# Shaping a Minibinder Against Transketolase

The starting design was a 78-residue minibinder, modelled with its second helix lying across a largely helical patch of transketolase from Eubacteriales. All structures and effects on binding described here were computed, not measured, with each verdict resting on a structure prediction model's assessment of the interface.

Target sequence: MKMLYMDTREDMPYRPTKPTTVEELKLCAARIRLQLLELCTKEVIHIGGDLSIADVMTVLWLYQMKYDPSNPKWEKRDRFVLSKGHASAVTSFAQAMRGCFPAEAVIRDYAKDGKSFSMHSCALNNRFVEASTGSLGHGFPIACGMAAGLRLKKNDTSRVYVLMGDGEQAEGSVWEAAMNAAHYKLGNLAAIIDCNGFEADGRIDELTAINDLGDKYRAFGWNVCEFDGNDIGEIKYRFDRLPPPRSEKPTALICRTVKGKGVPFMENEPKWHAGKITPEQFKECEDLLLREWRKP

Starting binder sequence: MSEEERKREVAEEVRKAAEEIDLDVEEIRVILGRDEDGRRFIEVYLKVRPKEGKRRMSFSTALARLYGMLEEVLEDYV

Modelled complex:
Amino acid sequence: MKMLYMDTREDMPYRPTKPTTVEELKLCAARIRLQLLELCTKEVIHIGGDLSIADVMTVLWLYQMKYDPSNPKWEKRDRFVLSKGHASAVTSFAQAMRGCFPAEAVIRDYAKDGKSFSMHSCALNNRFVEASTGSLGHGFPIACGMAAGLRLKKNDTSRVYVLMGDGEQAEGSVWEAAMNAAHYKLGNLAAIIDCNGFEADGRIDELTAINDLGDKYRAFGWNVCEFDGNDIGEIKYRFDRLPPPRSEKPTALICRTVKGKGVPFMENEPKWHAGKITPEQFKECEDLLLREWRKP
Amino acid sequence: MSEEERKREVAEEVRKAAEEIDLDVEEIRVILGRDEDGRRFIEVYLKVRPKEGKRRMSFSTALARLYGMLEEVLEDYV
């Protein structure tokens, strides 16, 4: 089956016009959701988590980030670190829509290993190998290091964005990194936290309110913004008002989201954490998304 | 720039990055190479310890933090 929402011209570099309005960004987010659902007809993906953060990733990649697809090593570009394990497909499609690579490449590489190349695809052609005791660690401490590295290079205009899930907030390494980022005054660091389980599942009683998480980051010396992560207007408003990269406090963007957002039969349904849909289910989703998007 | 000169500059950048997070580099070895596609890469082998009297991170957190710094500061040497 030919992919309807993935067709780009690989032999003629073409990028969509940079969206600047809420209405334009809503169109982009709807297209990214359709791309995710088309992939979901071919591969098992973490569809619930990809859909929950689709609006934030759309605004981040298409509007907020300083990035030049024709010059991916641009010194003043913003950096992005994907720490949330269940958001690789949405991240890749947002990057593809920005023009980092054709959307077909996402499908091809995902089918090969079921892996995203989101971080790899944006950081062109650098290879760094470390032969020490273990794993490279978690994405959040890496993002903190990148923010510190920019300061060491005397780059005071670029930001580092890191996407985390709400489940990661239970890991001690996150809080070590958060404390140290504040201590080193990494105001060029913005942590985006996808909180998709705080409304959908009563099982998050210990991490019930986004306020608790906000209070933790505040106590660790961070700026905190808590908002509806499925409201494009609110997302744009918050990104427009991020403190400058030279500021002395990192920022936590705590995004309330709905797991499976945009597909009613997936919303807040645990069985749609990951899965594959039929062509018939895709058609139903397509009709729904197009009808909802067109509403006055 | 010669290969030996480049290795020396890489080692200097690694020491500066480690210094920024209060780690002393006890040993460092830099290898410059090319992969099967002809792309340059840098391998850095490190032995580090915390500076005396400084706050410590867990080893895994410190390593991840240093890795992120090196991704940035070594970009121009690849």

Along helix 2, binder Thr61 hydrogen-bonded to target Glu176, while binder Arg65, Met69 and Val73 covered the target helix bearing Gly145 and Gly149. Farther along, binder Glu72 and Glu75 formed salt bridges within a basic cluster made up of target Arg77, Arg79 and Lys153. The binder's first helix, second strand and loops supplied flanking contacts.

Each mutant was compared with its parent, the best design up to that point.

## 1. Leu70→Lys

The Leu70→Lys mutant underperformed in silico, and the starting design remained the parent. In helix 2, the leucine had rested against target Phe128, whereas the lysine found no lasting partner. The binder also shifted, losing its contacts from Glu20 and Val73 to target Leu152 and from Arg65 to target Gly145. A charged side chain was probably a poor substitute beside an aromatic ring.

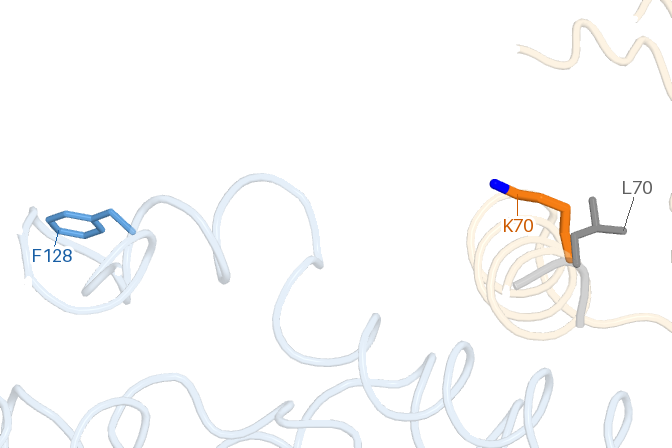
Leu70→Lys beside target Phe128, with the old side chain in gray, the new one in orange and the target in blue. Each close-up shows one of several predicted models, with close polar atoms joined by dashes; a bond that most other predictions lack is treated as absent in the text.

## 2. Glu72→Met

With Glu72→Met, predicted affinity rose sharply, and this mutant became the parent. The helix 2 glutamate had formed salt bridges with target Arg79 and Lys153. Methionine gave these up but kept the contacts with target Gly149 and Leu150 and the backbone hydrogen bond to Lys153, while settling against Met146 and Arg79. Despite its charged rim, this site apparently rewarded a flexible, nonpolar side chain more than an ion pair.

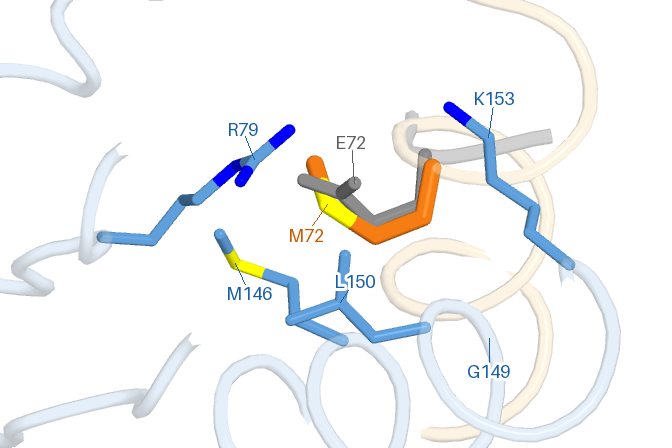
Glu72→Met among target Arg79, Met146, Gly149, Leu150 and Lys153.

## 3. Gly68→Thr

Gly68→Thr was predicted to destabilize the complex severely and was discarded. The glycine, midway along helix 2, had only grazed target Ile142, Gly145 and Met146. With threonine there, the binder could not be placed reliably, so no new contacts could be assigned. The helices probably approached too closely to admit a branched side chain.

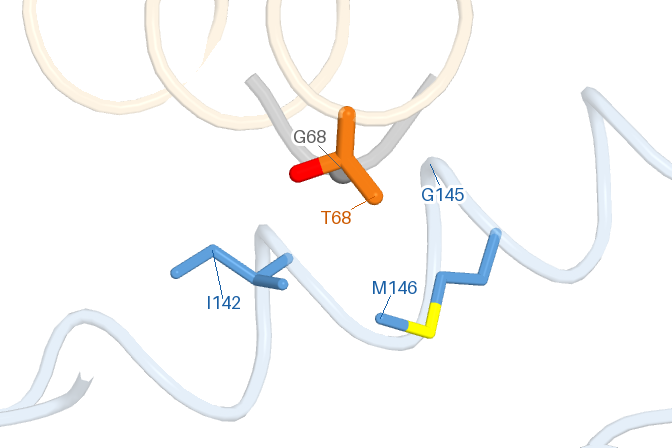
Gly68→Thr facing target Ile142, Gly145 and Met146.

## 4. Met57→Leu

Predicted affinity was essentially unchanged by Met57→Leu, so methionine stayed. Either residue, in the loop before helix 2, lay against target Glu176 and Asn180, suggesting that these similarly sized nonpolar side chains did the same job. An added contact between binder Met69 and target Ala148 brought no evident benefit.

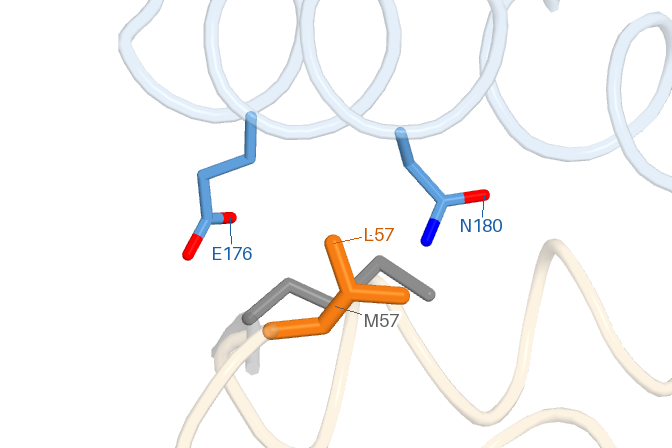
Met57→Leu next to target Glu176 and Asn180.

## 5. Gly68→Tyr

The Gly68→Tyr mutant was predicted to bind far more weakly, and glycine was retained. Where glycine had sat lightly against the target helix, tyrosine left the binder without a dependable position. Since both a small branched residue and a large aromatic one had this effect, lack of room was the likeliest explanation. A residue that makes little contact can still matter for the space it leaves.

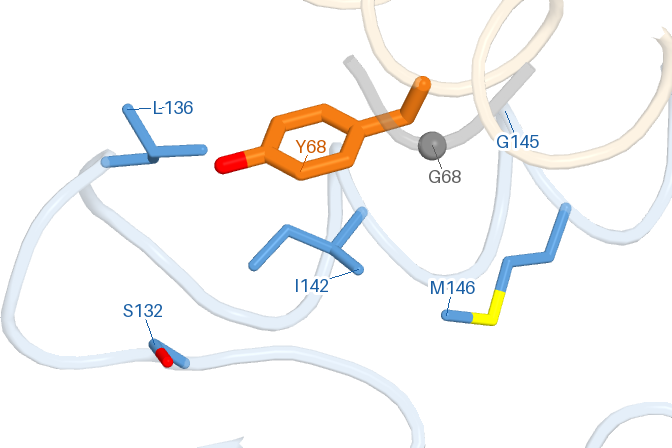
Gly68→Tyr with target Ser132, Leu136, Ile142, Gly145 and Met146.

## 6. Phe41→Met

Phe41→Met performed on a par with the parent in silico and was not adopted. The phenylalanine on strand 2 had touched target Asn125, while methionine made no consistent contact. This meeting of a ring with a polar loop residue seemed to contribute little.

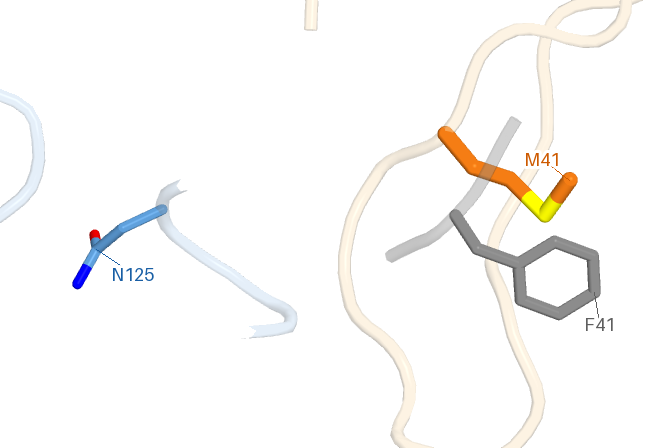
Phe41→Met near target Asn125.

## 7. Leu74→His

Predicted affinity fell steeply with Leu74→His, and the change was dropped. This helix 2 leucine had only brushed target Asn126, and histidine held no stable contact. The binder moved, breaking the salt bridge from its Asp76 to target Lys153, while its Ala64 and Met69 picked up target His138 and Ala148, respectively. The leucine's faint contact did not explain so large a loss. It may instead have supported the binder's own fold.

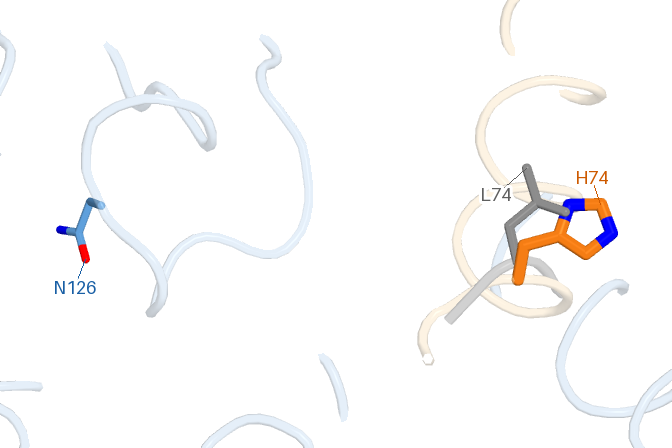
Leu74→His near target Asn126.

## 8. Met72→Asn

The Met72→Asn mutant underperformed in silico by a wide margin, so methionine was kept. Asparagine hydrogen-bonded to target Arg79 and the backbone of Met146, and preserved the contacts with Leu150 and Lys153. However, it lost methionine's packing against Arg79, Met146 and Gly149, and the backbone hydrogen bond from binder Glu20 to target Tyr184 disappeared. As with glutamate, polar interactions seemed unable to replace nonpolar filling here.

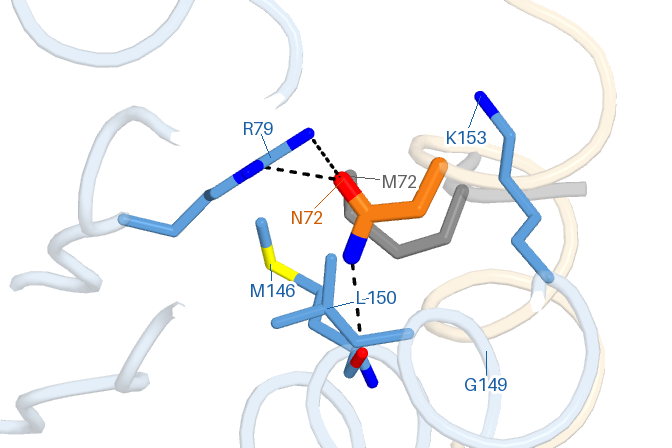
Met72→Asn among target Arg79, Met146, Gly149, Leu150 and Lys153.

## 9. Arg65→Trp

Arg65→Trp was predicted to stabilize the complex and joined Met72 in the new parent. The helix 2 arginine had contacted target Gly145 and Asn180, hydrogen-bonding to the latter. Tryptophan spread between neighboring target helices, meeting Cys144, Gly145 and Ala148 on one side and Ala177, Asn180, Ala181 and Tyr184 on the other, along with nearby Leu186. Its broad ring plausibly filled a groove left open by small residues.

Elsewhere, binder Ile21 gained contact with target Tyr184, and binder Arg56 reached target Asn180 and His183, which may also have helped.

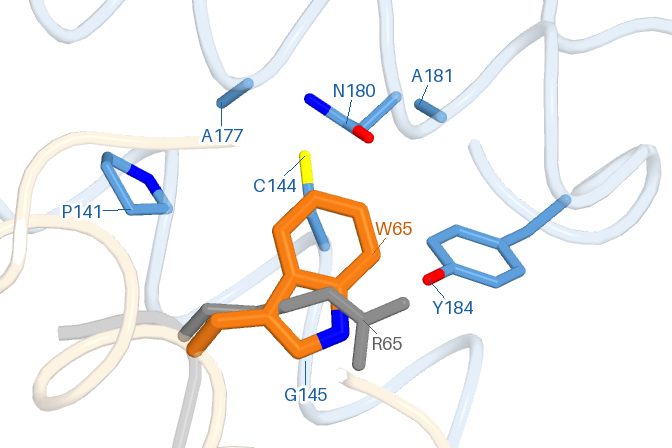
Arg65→Trp with target Pro141, Cys144, Gly145, Ala177, Asn180, Ala181 and Tyr184.

## 10. Ala64→Leu

Ala64→Leu left predicted affinity about level, and the parent stood. Alanine, in helix 2, had touched target His138, whereas leucine leaned on target Pro141 and Ile142. There was evidently room for a larger residue, but it appeared merely to trade one surface for another. The backbone hydrogen bond from binder Ser58 to target Glu176 was also lost.

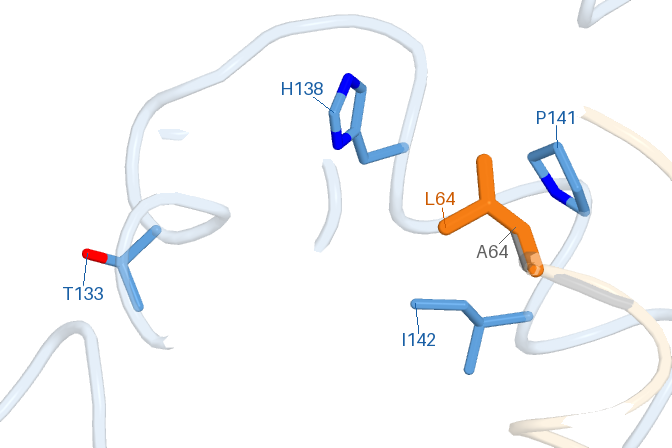
Ala64→Leu beside target Thr133, His138, Pro141 and Ile142.

## 11. Asp76→Ala

The Asp76→Ala mutant was predicted to bind about as tightly as the parent and was not carried forward. Near the end of helix 2, the aspartate had formed a salt bridge with target Lys153 but also sat close to the target's negatively charged Glu75. Alanine engaged neither. Removing an attraction and a repulsion together may have produced little net effect.

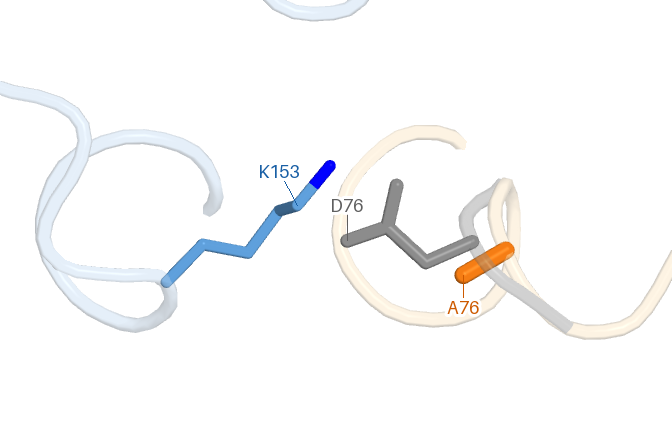
Asp76→Ala near target Lys153.

## 12. Thr61→Gln

Thr61→Gln made no appreciable difference in silico, so threonine remained. Both residues, early in helix 2, lay against target Pro141 and Glu176 and hydrogen-bonded to the glutamate. The longer glutamine also touched target Ala177 and hydrogen-bonded to its backbone and that of Ser173, while binder Ala64 and Trp65 gained contact with target Pro141. These gains were perhaps offset as binder Glu20 and Ile21 lost their contacts with target Tyr184, and binder Arg56 its hydrogen bond to target Asn180.

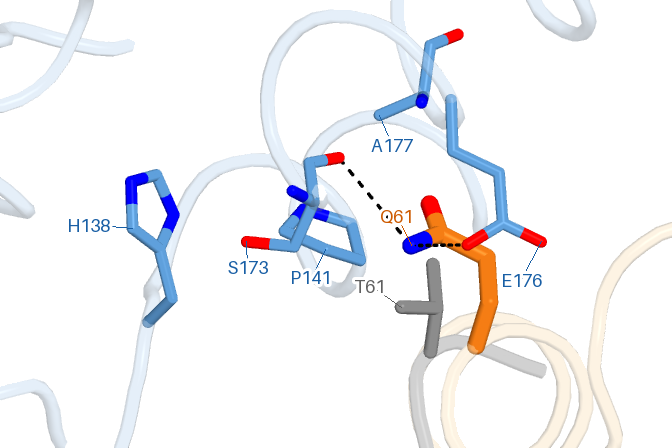
Thr61→Gln with target His138, Pro141, Ser173, Glu176 and Ala177.

## 13. Arg56→Ala

The predicted stability of the complex held steady with Arg56→Ala, which was not kept. Shortening this loop residue removed its hydrogen bond and packing with target His183, but its backbone still bonded to target Asn180. The arginine side chain therefore seemed dispensable.

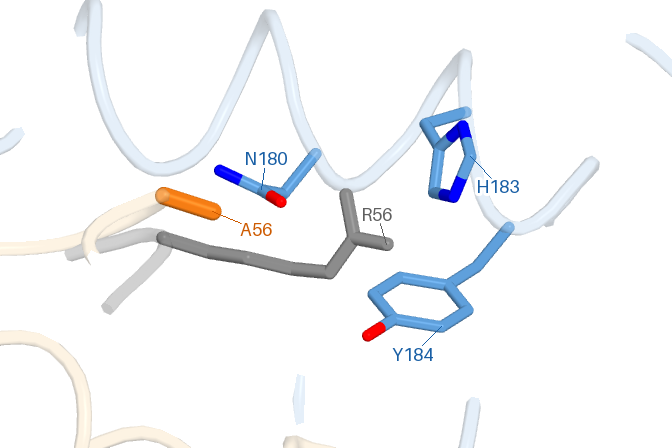
Arg56→Ala beside target Asn180, His183 and Tyr184.

## 14. Ile21→Leu

Ile21→Leu roughly matched the parent in silico and was set aside. The helix 1 isoleucine had rested on target Tyr184, which leucine only skimmed, and binder Met57 gained contact with target Glu176. The exact branching of this side chain appeared to matter little.

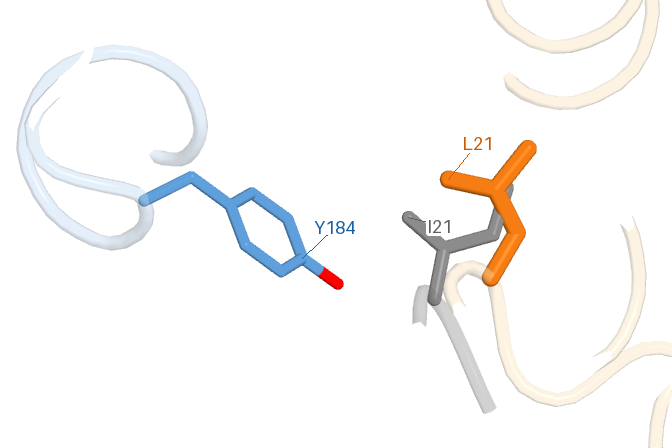
Ile21→Leu next to target Tyr184.

## 15. Met69→Ser

With Met69→Ser, predicted affinity scarcely moved, and the parent was retained. The helix 2 methionine had covered target Gly145, Ala148 and Gly149. Serine lost that packing but kept the backbone-to-backbone hydrogen bond with Gly145 and bonded to the same backbone through its hydroxyl. The new polar contact may have compensated for the lost surface.

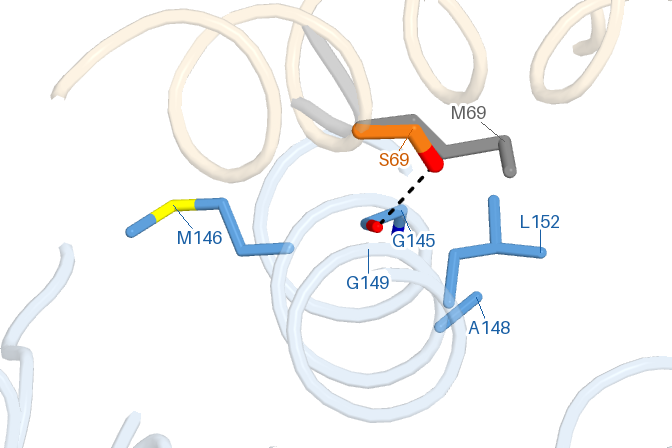
Met69→Ser facing target Gly145, Met146, Ala148, Gly149 and Leu152.

## The resulting design

The best design overall was Arg65→Trp/Glu72→Met, which had a confidently modelled interface and was predicted to bind far more tightly than the starting design.

Final binder sequence: MSEEERKREVAEEVRKAAEEIDLDVEEIRVILGRDEDGRRFIEVYLKVRPKEGKRRMSFSTALAWLYGMLEMVLEDYV

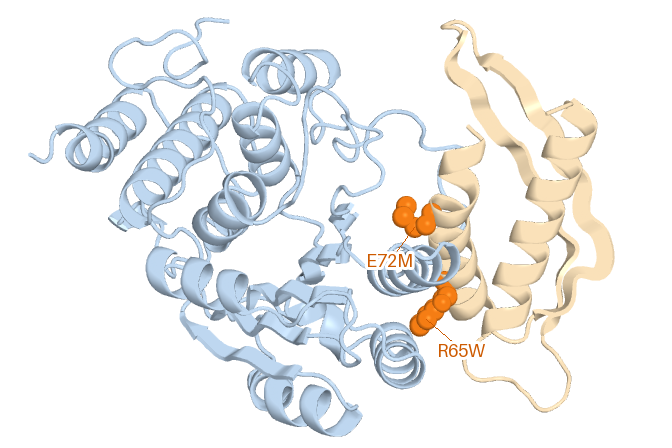
The final complex, with the target in pale blue, the binder in pale orange and the side chains introduced by Arg65→Trp/Glu72→Met as orange spheres.

## What the target asks of a binder

The predictions favored a closely seated helix with nonpolar anchors at binder positions 65 and 72. Methionine at 72, against target Met146, Gly149 and Leu150, gave the larger gain. Tryptophan at 65 added to it, occupying the groove between target Gly145 and Ala181. Between these anchors, glycine was strongly preferred at 68, and leucine was favored over the polar alternatives tried at 70 and 74.

Binder Ser58 and Thr61 supplied hydrogen bonds to target Glu176, and binder Glu75 paired with the target's basic cluster, although positions 58 and 75 were never varied. Binder positions 21, 41, 56, 57, 61, 64, 69 and 76 each tolerated the one change tried, without benefit.

The predictions argued against added bulk at 68, lysine at 70, histidine at 74, and glutamate or asparagine at 72, even where a salt bridge or hydrogen bond was on offer.